The target is a phage-related protein, or possibly one domain of it. Its binding site is mostly helical, with some loop residues taking part.

Target sequence: MVEQILEERGNIYGDFNRQAKISQQLKQIVLEANPNITKHPPVAEGIEMILHKIARIANGKELYIENFRDIAGYAQLIADAIEHIEGAIDANVTYKTRGGEGWLSE

The starting design, a 94-residue helical minibinder: MTIAEAIRDLAALLDRLSRLGPDDPRRERIEDEFAERVREYARDHLDEVDDLLDDLDDKVDSDPDFLSSPGGRLYTMAAFYLRSAYRQVRAERR

Predicted complex (target, then binder):
Amino acid sequence: MVEQILEERGNIYGDFNRQAKISQQLKQIVLEANPNITKHPPVAEGIEMILHKIARIANGKELYIENFRDIAGYAQLIADAIEHIEGAIDANVTYKTRGGEGWLSE
Amino acid sequence: MTIAEAIRDLAALLDRLSRLGPDDPRRERIEDEFAERVREYARDHLDEVDDLLDDLDDKVDSDPDFLSSPGGRLYTMAAFYLRSAYRQVRAERR
Repeated sequence: MVEQILEERGNIYGDFNRQAKISQQLKQIVLEANPNITKHPPVAEGIEMILHKIARIANGKELYIENFRDIAGYAQLIADAIEHIEGAIDANVTYKTRGGEGWLSE
Repeated sequence: MTIAEAIRDLAALLDRLSRLGPDDPRRERIEDEFAERVREYARDHLDEVDDLLDDLDDKVDSDPDFLSSPGGRLYTMAAFYLRSAYRQVRAERR
């Protein structure tokens, strides 16, 4: 009974709250499936932004081309980071900021 | 220093690295400086970085060329590294 009441109140808080929940669920699914993504900050954070846009699309009533253009922009940034335009920067910076494991312990 | 100023400072270091060849010996000093500053800024802005990707999303929404511009790409990359460092700083303080 209490859980059902709380669920109904969650539905009342509107589209923003629903979008945020969708975004969190999508992120959780991706990270549970492949937690190694977190080893690559540009990839991990860029994917999170892409999933945020997908949550907007899922939550919206109309398709806005800007959501898809933004997804393409983030995907290109990730691809460039992997392909070494920023690759040596990313690899060395990521290693030094993480310090192997637990970079703050160095 | 504001979080936006911190991101621009980090982006300037990434810009310097992007101008050097992959074997340039000057890269190591800049990489060390970036790693030090990203940790410093993550600690200094601990309460602000949760909103960082929302702030980035606002910039992207207001400027359709942001993610294709060299400055916007550098800003975005710096923001990504800062948010990643922040997540680690916050996890370590638990």

All structures and outcomes here were computed, and none was measured in an experiment. Each step swapped binder residues in the best design so far, and was carried forward only if it improved on that design.

The first step, R83→L in the binder's helix 4, was predicted to diminish binding. Arginine had formed salt bridges with target E45 and E48, whereas leucine only rested against E45. Binder D57 also lost its hydrogen bond to target H52. A greasy side chain may have been a poor neighbour for two carboxylates.

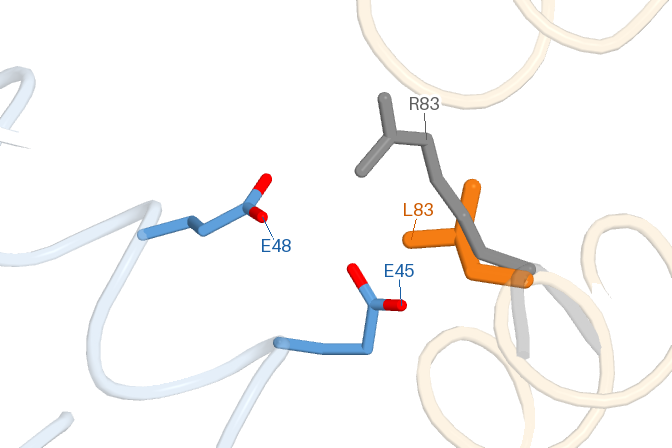
R83→L beside target E45 and E48, with the old side chain gray, the new one orange and target residues blue. In every panel, a dashed line is a polar contact in that particular model; a bond that most other predictions lack is treated as absent in the text.

Y81→K, in the same helix, also diminished predicted binding. Tyrosine had lain against target P41, P42 and V93 and hydrogen-bonded to T94. Lysine only grazed P42, and the binder shifted. A flexible, charged chain probably could not replace a broad ring against those prolines.

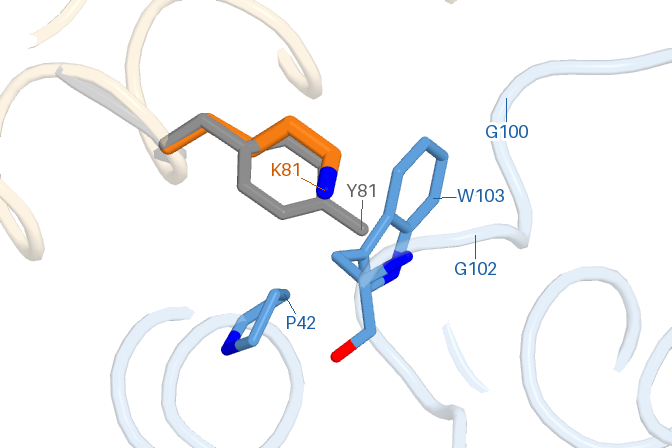
Y81→K with target P42, G100, G102 and W103, the old binder overlaid on the new pose.

Together, S18→V, E31→Y and F80→N were predicted to diminish binding sharply. The variant could not be placed reliably, so only the old contacts offered clues. Binder S18 had no steady partner, E31 had engaged target N92 and K96, and F80 in helix 4 had nestled among target P42, E45, G46, M49 and Y74. Small, polar asparagine would fill that space poorly, though no swap was isolated.

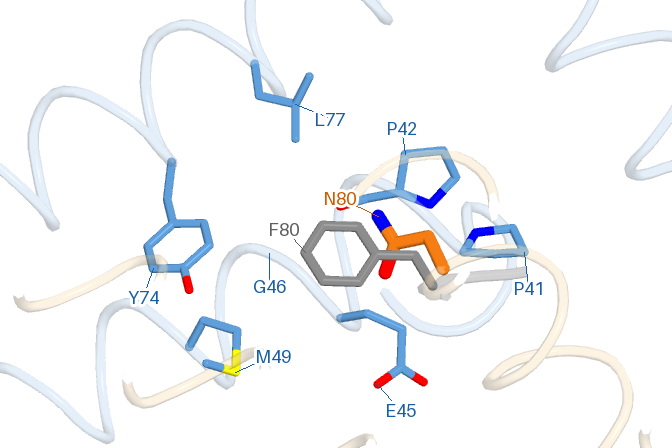
F80→N overlaid on the earlier pose, among target P42, E45, G46, M49 and Y74.

The next step combined L56→I, L67→Y and Y81→S, and modelled binding was greatly diminished, leaving the binder's position uncertain. Binder L56 had only brushed target Y74, while the binder's loop residue L67 had covered target D70, G73 and Y74. Crowding there, or losing the ring at binder position 81, could have been responsible.

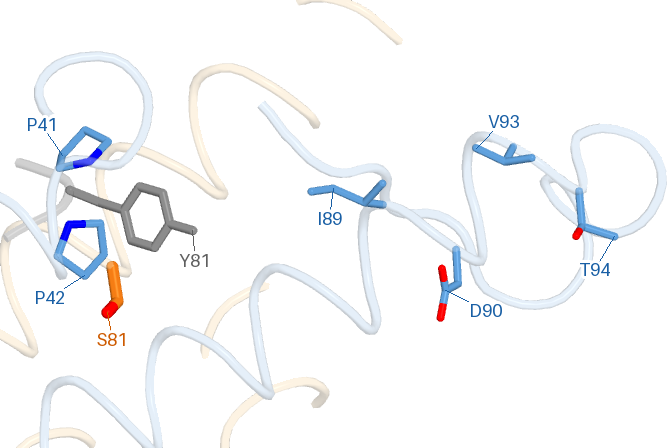
Y81→S with target P41, P42, V93 and T94.

R73→D alone was predicted to diminish binding severely, and no dependable complex emerged. This helix 4 arginine had leaned on target L77 and paired with D80. Aspartate is shorter and oppositely charged, so it probably turned an attraction into a repulsion.

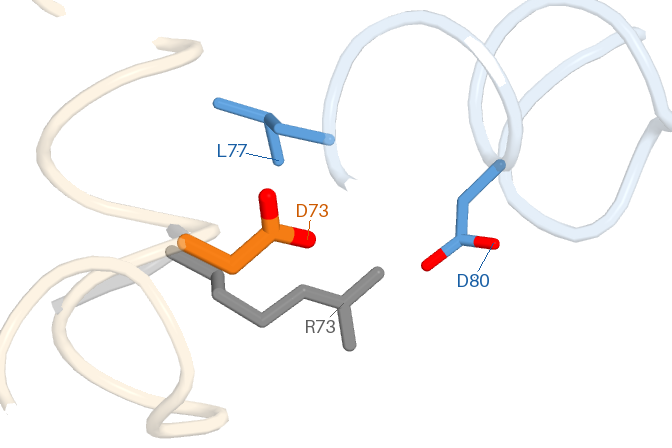
R73→D overlaid on the earlier pose, beside target L77 and D80.

S84→A, also in helix 4, left predicted binding about the same. Both small side chains sat against target P41, suggesting that the serine hydroxyl was dispensable. Binder Y81 lost its hydrogen bond to target T94 at no evident cost.

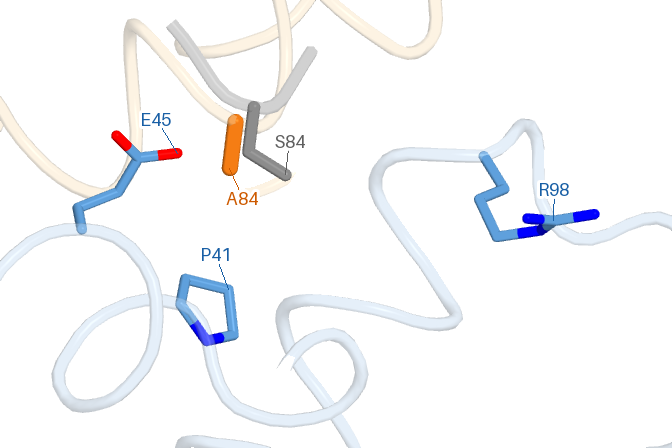
S84→A near target P41, E45 and R98.

With R27→E, F80→H and E92→L, expected binding was much diminished, and the binder found no convincing position. Binder R27 in helix 2 had touched target I89, while binder E92 had no consistent contact. Histidine kept a ring at position 80, but a smaller, more polar one, which may have suited target M49 and Y74 less well. Its effect could not be separated from the two charge changes.

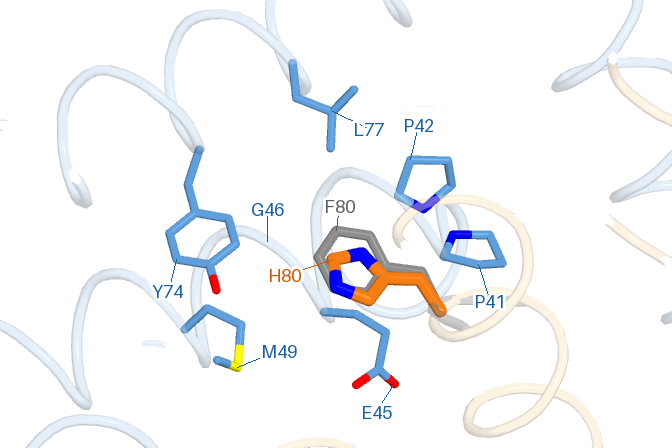
F80→H overlaid on the earlier pose, among target P42, E45, G46, M49 and Y74.

L53→M, R83→G and A85→V together made little difference to computed binding. Methionine, in helix 3, kept contact with target M49 but not E48, valine skimmed target T97 and W103, and glycine gave up the arginine's salt bridges. Those bridges were evidently not indispensable, although the other swaps may have offset their loss. The starting design remained the best design so far.

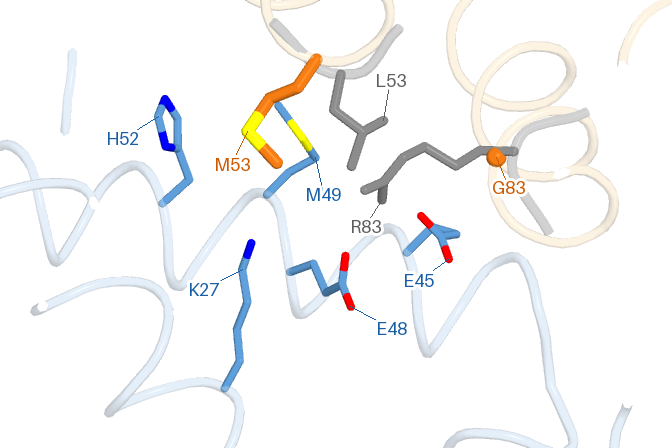
L53→M and R83→G with target E45, E48, M49 and H52.

M77→L, in helix 4, was predicted to boost binding greatly. Methionine had touched target P42 and L77; leucine touched target P42 and A81. The binder shifted, its Y81 gaining a hydrogen bond to target E86 while its E31 lost a salt bridge to target K96. Branched, less flexible leucine may have seated the helix better on this nonpolar patch. The swap was carried forward.

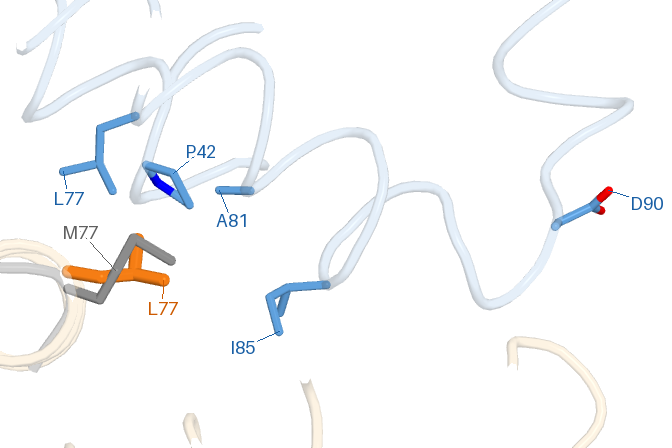
M77→L among target P42, L77, A81 and I85.

On that new background, D61→S in helix 3 diminished expected binding. Aspartate had bridged to target K53 and R56, despite lying near the like-charged D70. Serine made only a hydrogen bond to K53, and the binder moved. The lost attraction apparently outweighed any relief from repulsion.

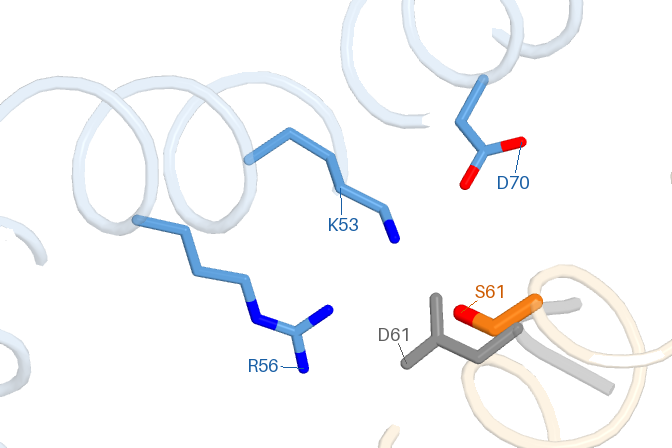
D61→S beside target K53, R56 and D70.

S18→T, R27→W and F80→N came next and were predicted to diminish binding steeply, with no trustworthy placement of the binder. Binder S18 had by now lightly touched target I85, and R27 had hydrogen-bonded to the backbone of target H84. Asparagine again removed the ring lying against target E45, G46, M49 and Y74. The repeated losses pointed to F80, though it had always changed alongside other residues.

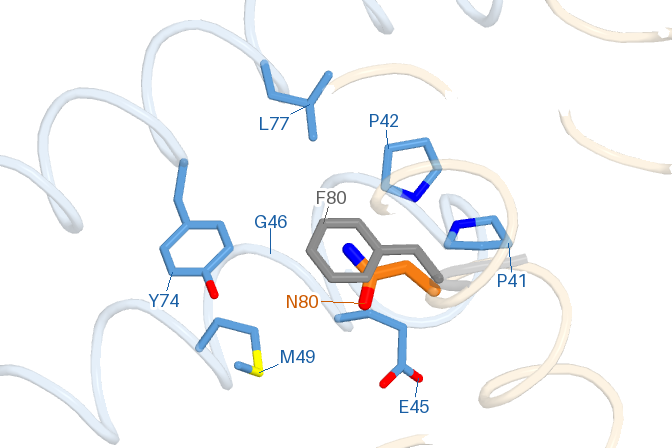
F80→N overlaid on the earlier pose, with target E45, G46, M49 and Y74.

I7→A, in helix 1, greatly diminished modelled binding. Neither side chain had a steady target partner, so direct contacts did not explain this. The binder shifted, however: its L77 left target A81 and its Y81 lost the hydrogen bond to target E86, while helix 2 gained contacts with target K96 and T97. Isoleucine may have supported the binder's own helical packing.

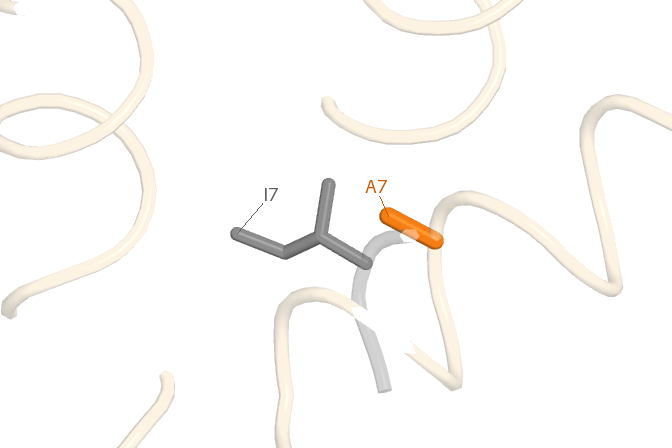
I7→A in the binder, with no target residue near enough to be drawn.

Combining D57→Y, D61→Y and Y81→F was predicted to diminish binding heavily, and the arrangement of the complex became uncertain. Both helix 3 aspartates had paired with target K53 and R56, and D57 had also contacted target M49 and H52. Tyrosines replaced their charge with bulk, while phenylalanine lacked the hydroxyl that had reached target E86. Any of these changes could have contributed.

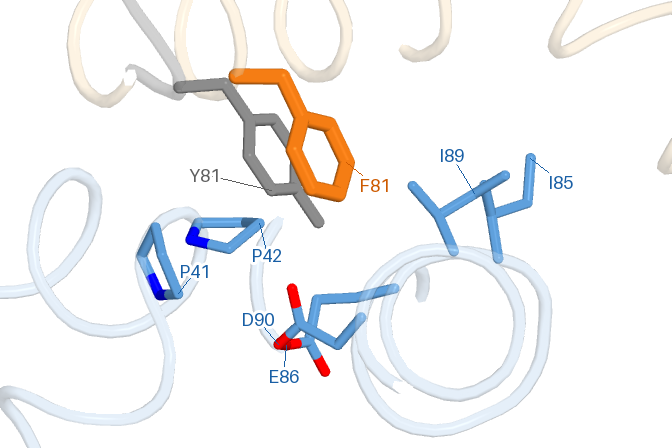
Y81→F with target P41, P42, I85 and E86.

After L56→F, D57→E and D61→T, all in helix 3, computed binding was sharply diminished, again without a reliable fit. Binder L56 had only skimmed target M49 and Y74. Glutamate kept position 57 acidic but lengthened it, and threonine removed a charge facing target K53 and R56. Crowding and weakened charge pairing were both plausible causes.

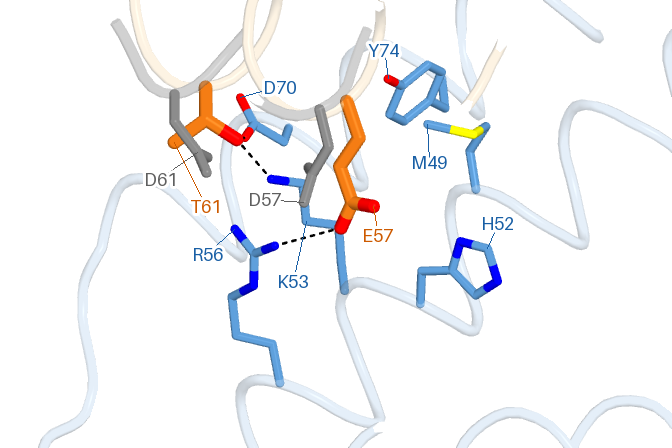
D57→E and D61→T near target M49, H52, K53, R56 and D70.

L53→F, L67→F and R73→I were predicted to diminish binding by a wide margin. The ring at position 53 kept target M49 but lost E48, and the one at 67 traded target D70 for L77 while keeping G73 and Y74. Isoleucine lost the salt bridge to target D80 and merely brushed target L77 and W103. The binder shifted, drawing its own L77 away from target A81. The missing positive charge was a likely contributor, in keeping with R73→D.

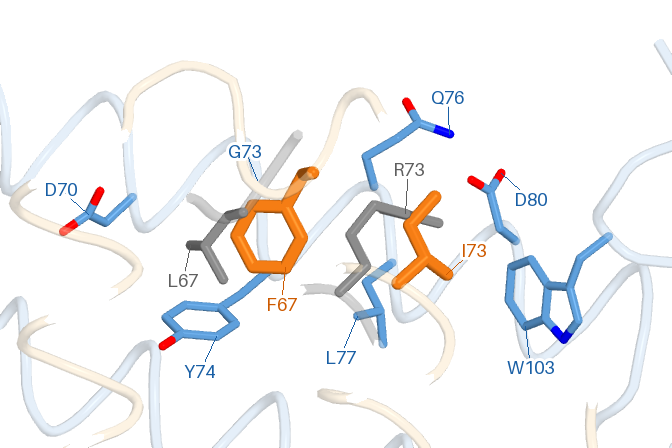
L67→F and R73→I with target G73, Y74, L77, D80 and W103.

S18→A, F66→Y and R73→K together were predicted to boost binding. Lysine preserved arginine's contacts with target L77 and D80, added packing against target W103 and L104, and hydrogen-bonded to the W103 backbone. Alanine in helix 1 also met target W103, where serine had only grazed I85. Loop position 66 had no steady partner before or after. Binder D57 exchanged its hydrogen bond to target H52 for one to Y74. Engaging the target's W103 loop may have helped, but no single swap could be credited, and all three were carried forward.

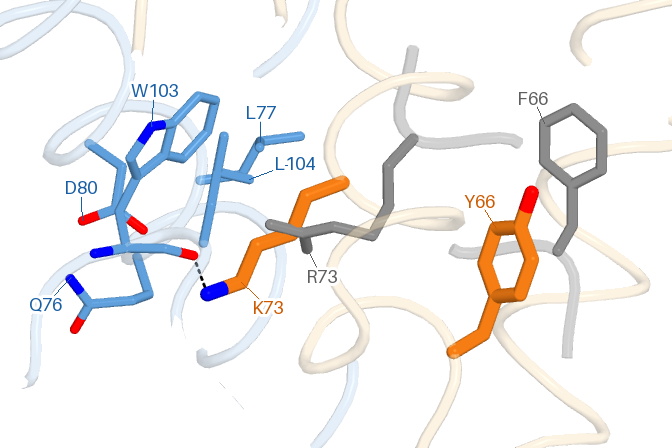
R73→K and F66→Y with target L77, D80, W103 and L104.

I7→A, R39→P and R87→K strongly diminished predicted binding. Lysine in helix 4 retained the salt bridges to target E45 and E48, and positions 7 and 39 had no steady target contacts in either design, so local contacts explained little. The binder moved, separating its A18 from target W103 and its P70 from target L104. I7→A had already been costly alone, and proline may also have distorted helix 2.

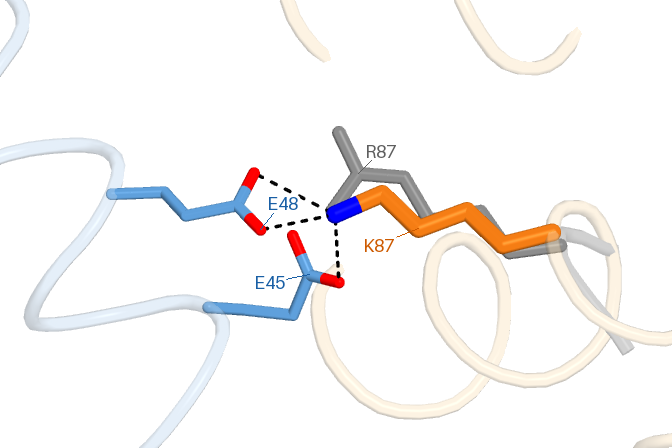
R87→K beside target E45 and E48, the old binder overlaid on the new pose.

The best design overall carried S18→A, F66→Y, R73→K and M77→L. It was predicted to bind far better than the starting design, with a confidently modelled interface.

Final sequence: MTIAEAIRDLAALLDRLARLGPDDPRRERIEDEFAERVREYARDHLDEVDDLLDDLDDKVDSDPDYLSSPGGKLYTLAAFYLRSAYRQVRAERR

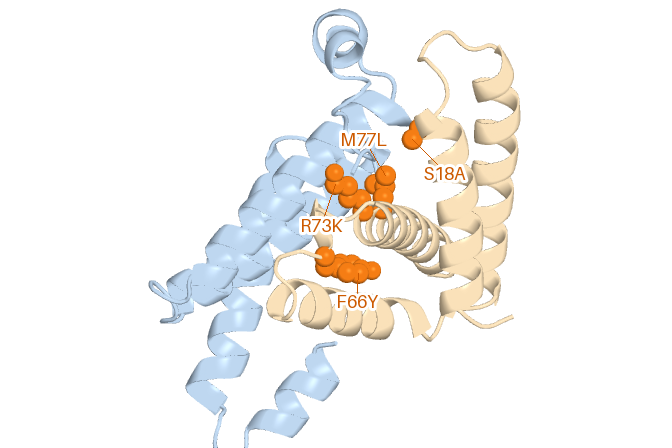
The whole final complex, with the target pale blue, the binder pale orange and side chains that differ from the start as orange spheres.

The predictions favored a binder whose helices 3 and 4 carried most of the interface. On helix 4, that meant leucine at 77 against target P42 and A81, phenylalanine at 80 against target G46, M49 and Y74, and tyrosine at 81 covering target P41 and P42 while reaching E86. The case for F80 rested on combined swaps. Either serine or alanine served at 84.

Around this core, the models preferred complementary charges: a long, basic side chain at binder 73 for target D80, and aspartates at 57 and 61 facing the target's K53 and R56 patch, with the clearer evidence at 61. Arginines at 83 and 87 matched target E45 and E48, although glycine at 83 was tolerated in one combination. Lysine at 73 and alanine at 18 extended the final interface onto the target's W103 loop. The predictions argued against reversing the charge at 73, neutralizing 61, placing leucine at 83, or exchanging the rings at 80 and 81 for smaller or more polar side chains. They also disfavored trimming I7 to alanine, even though it made no steady contact with the target.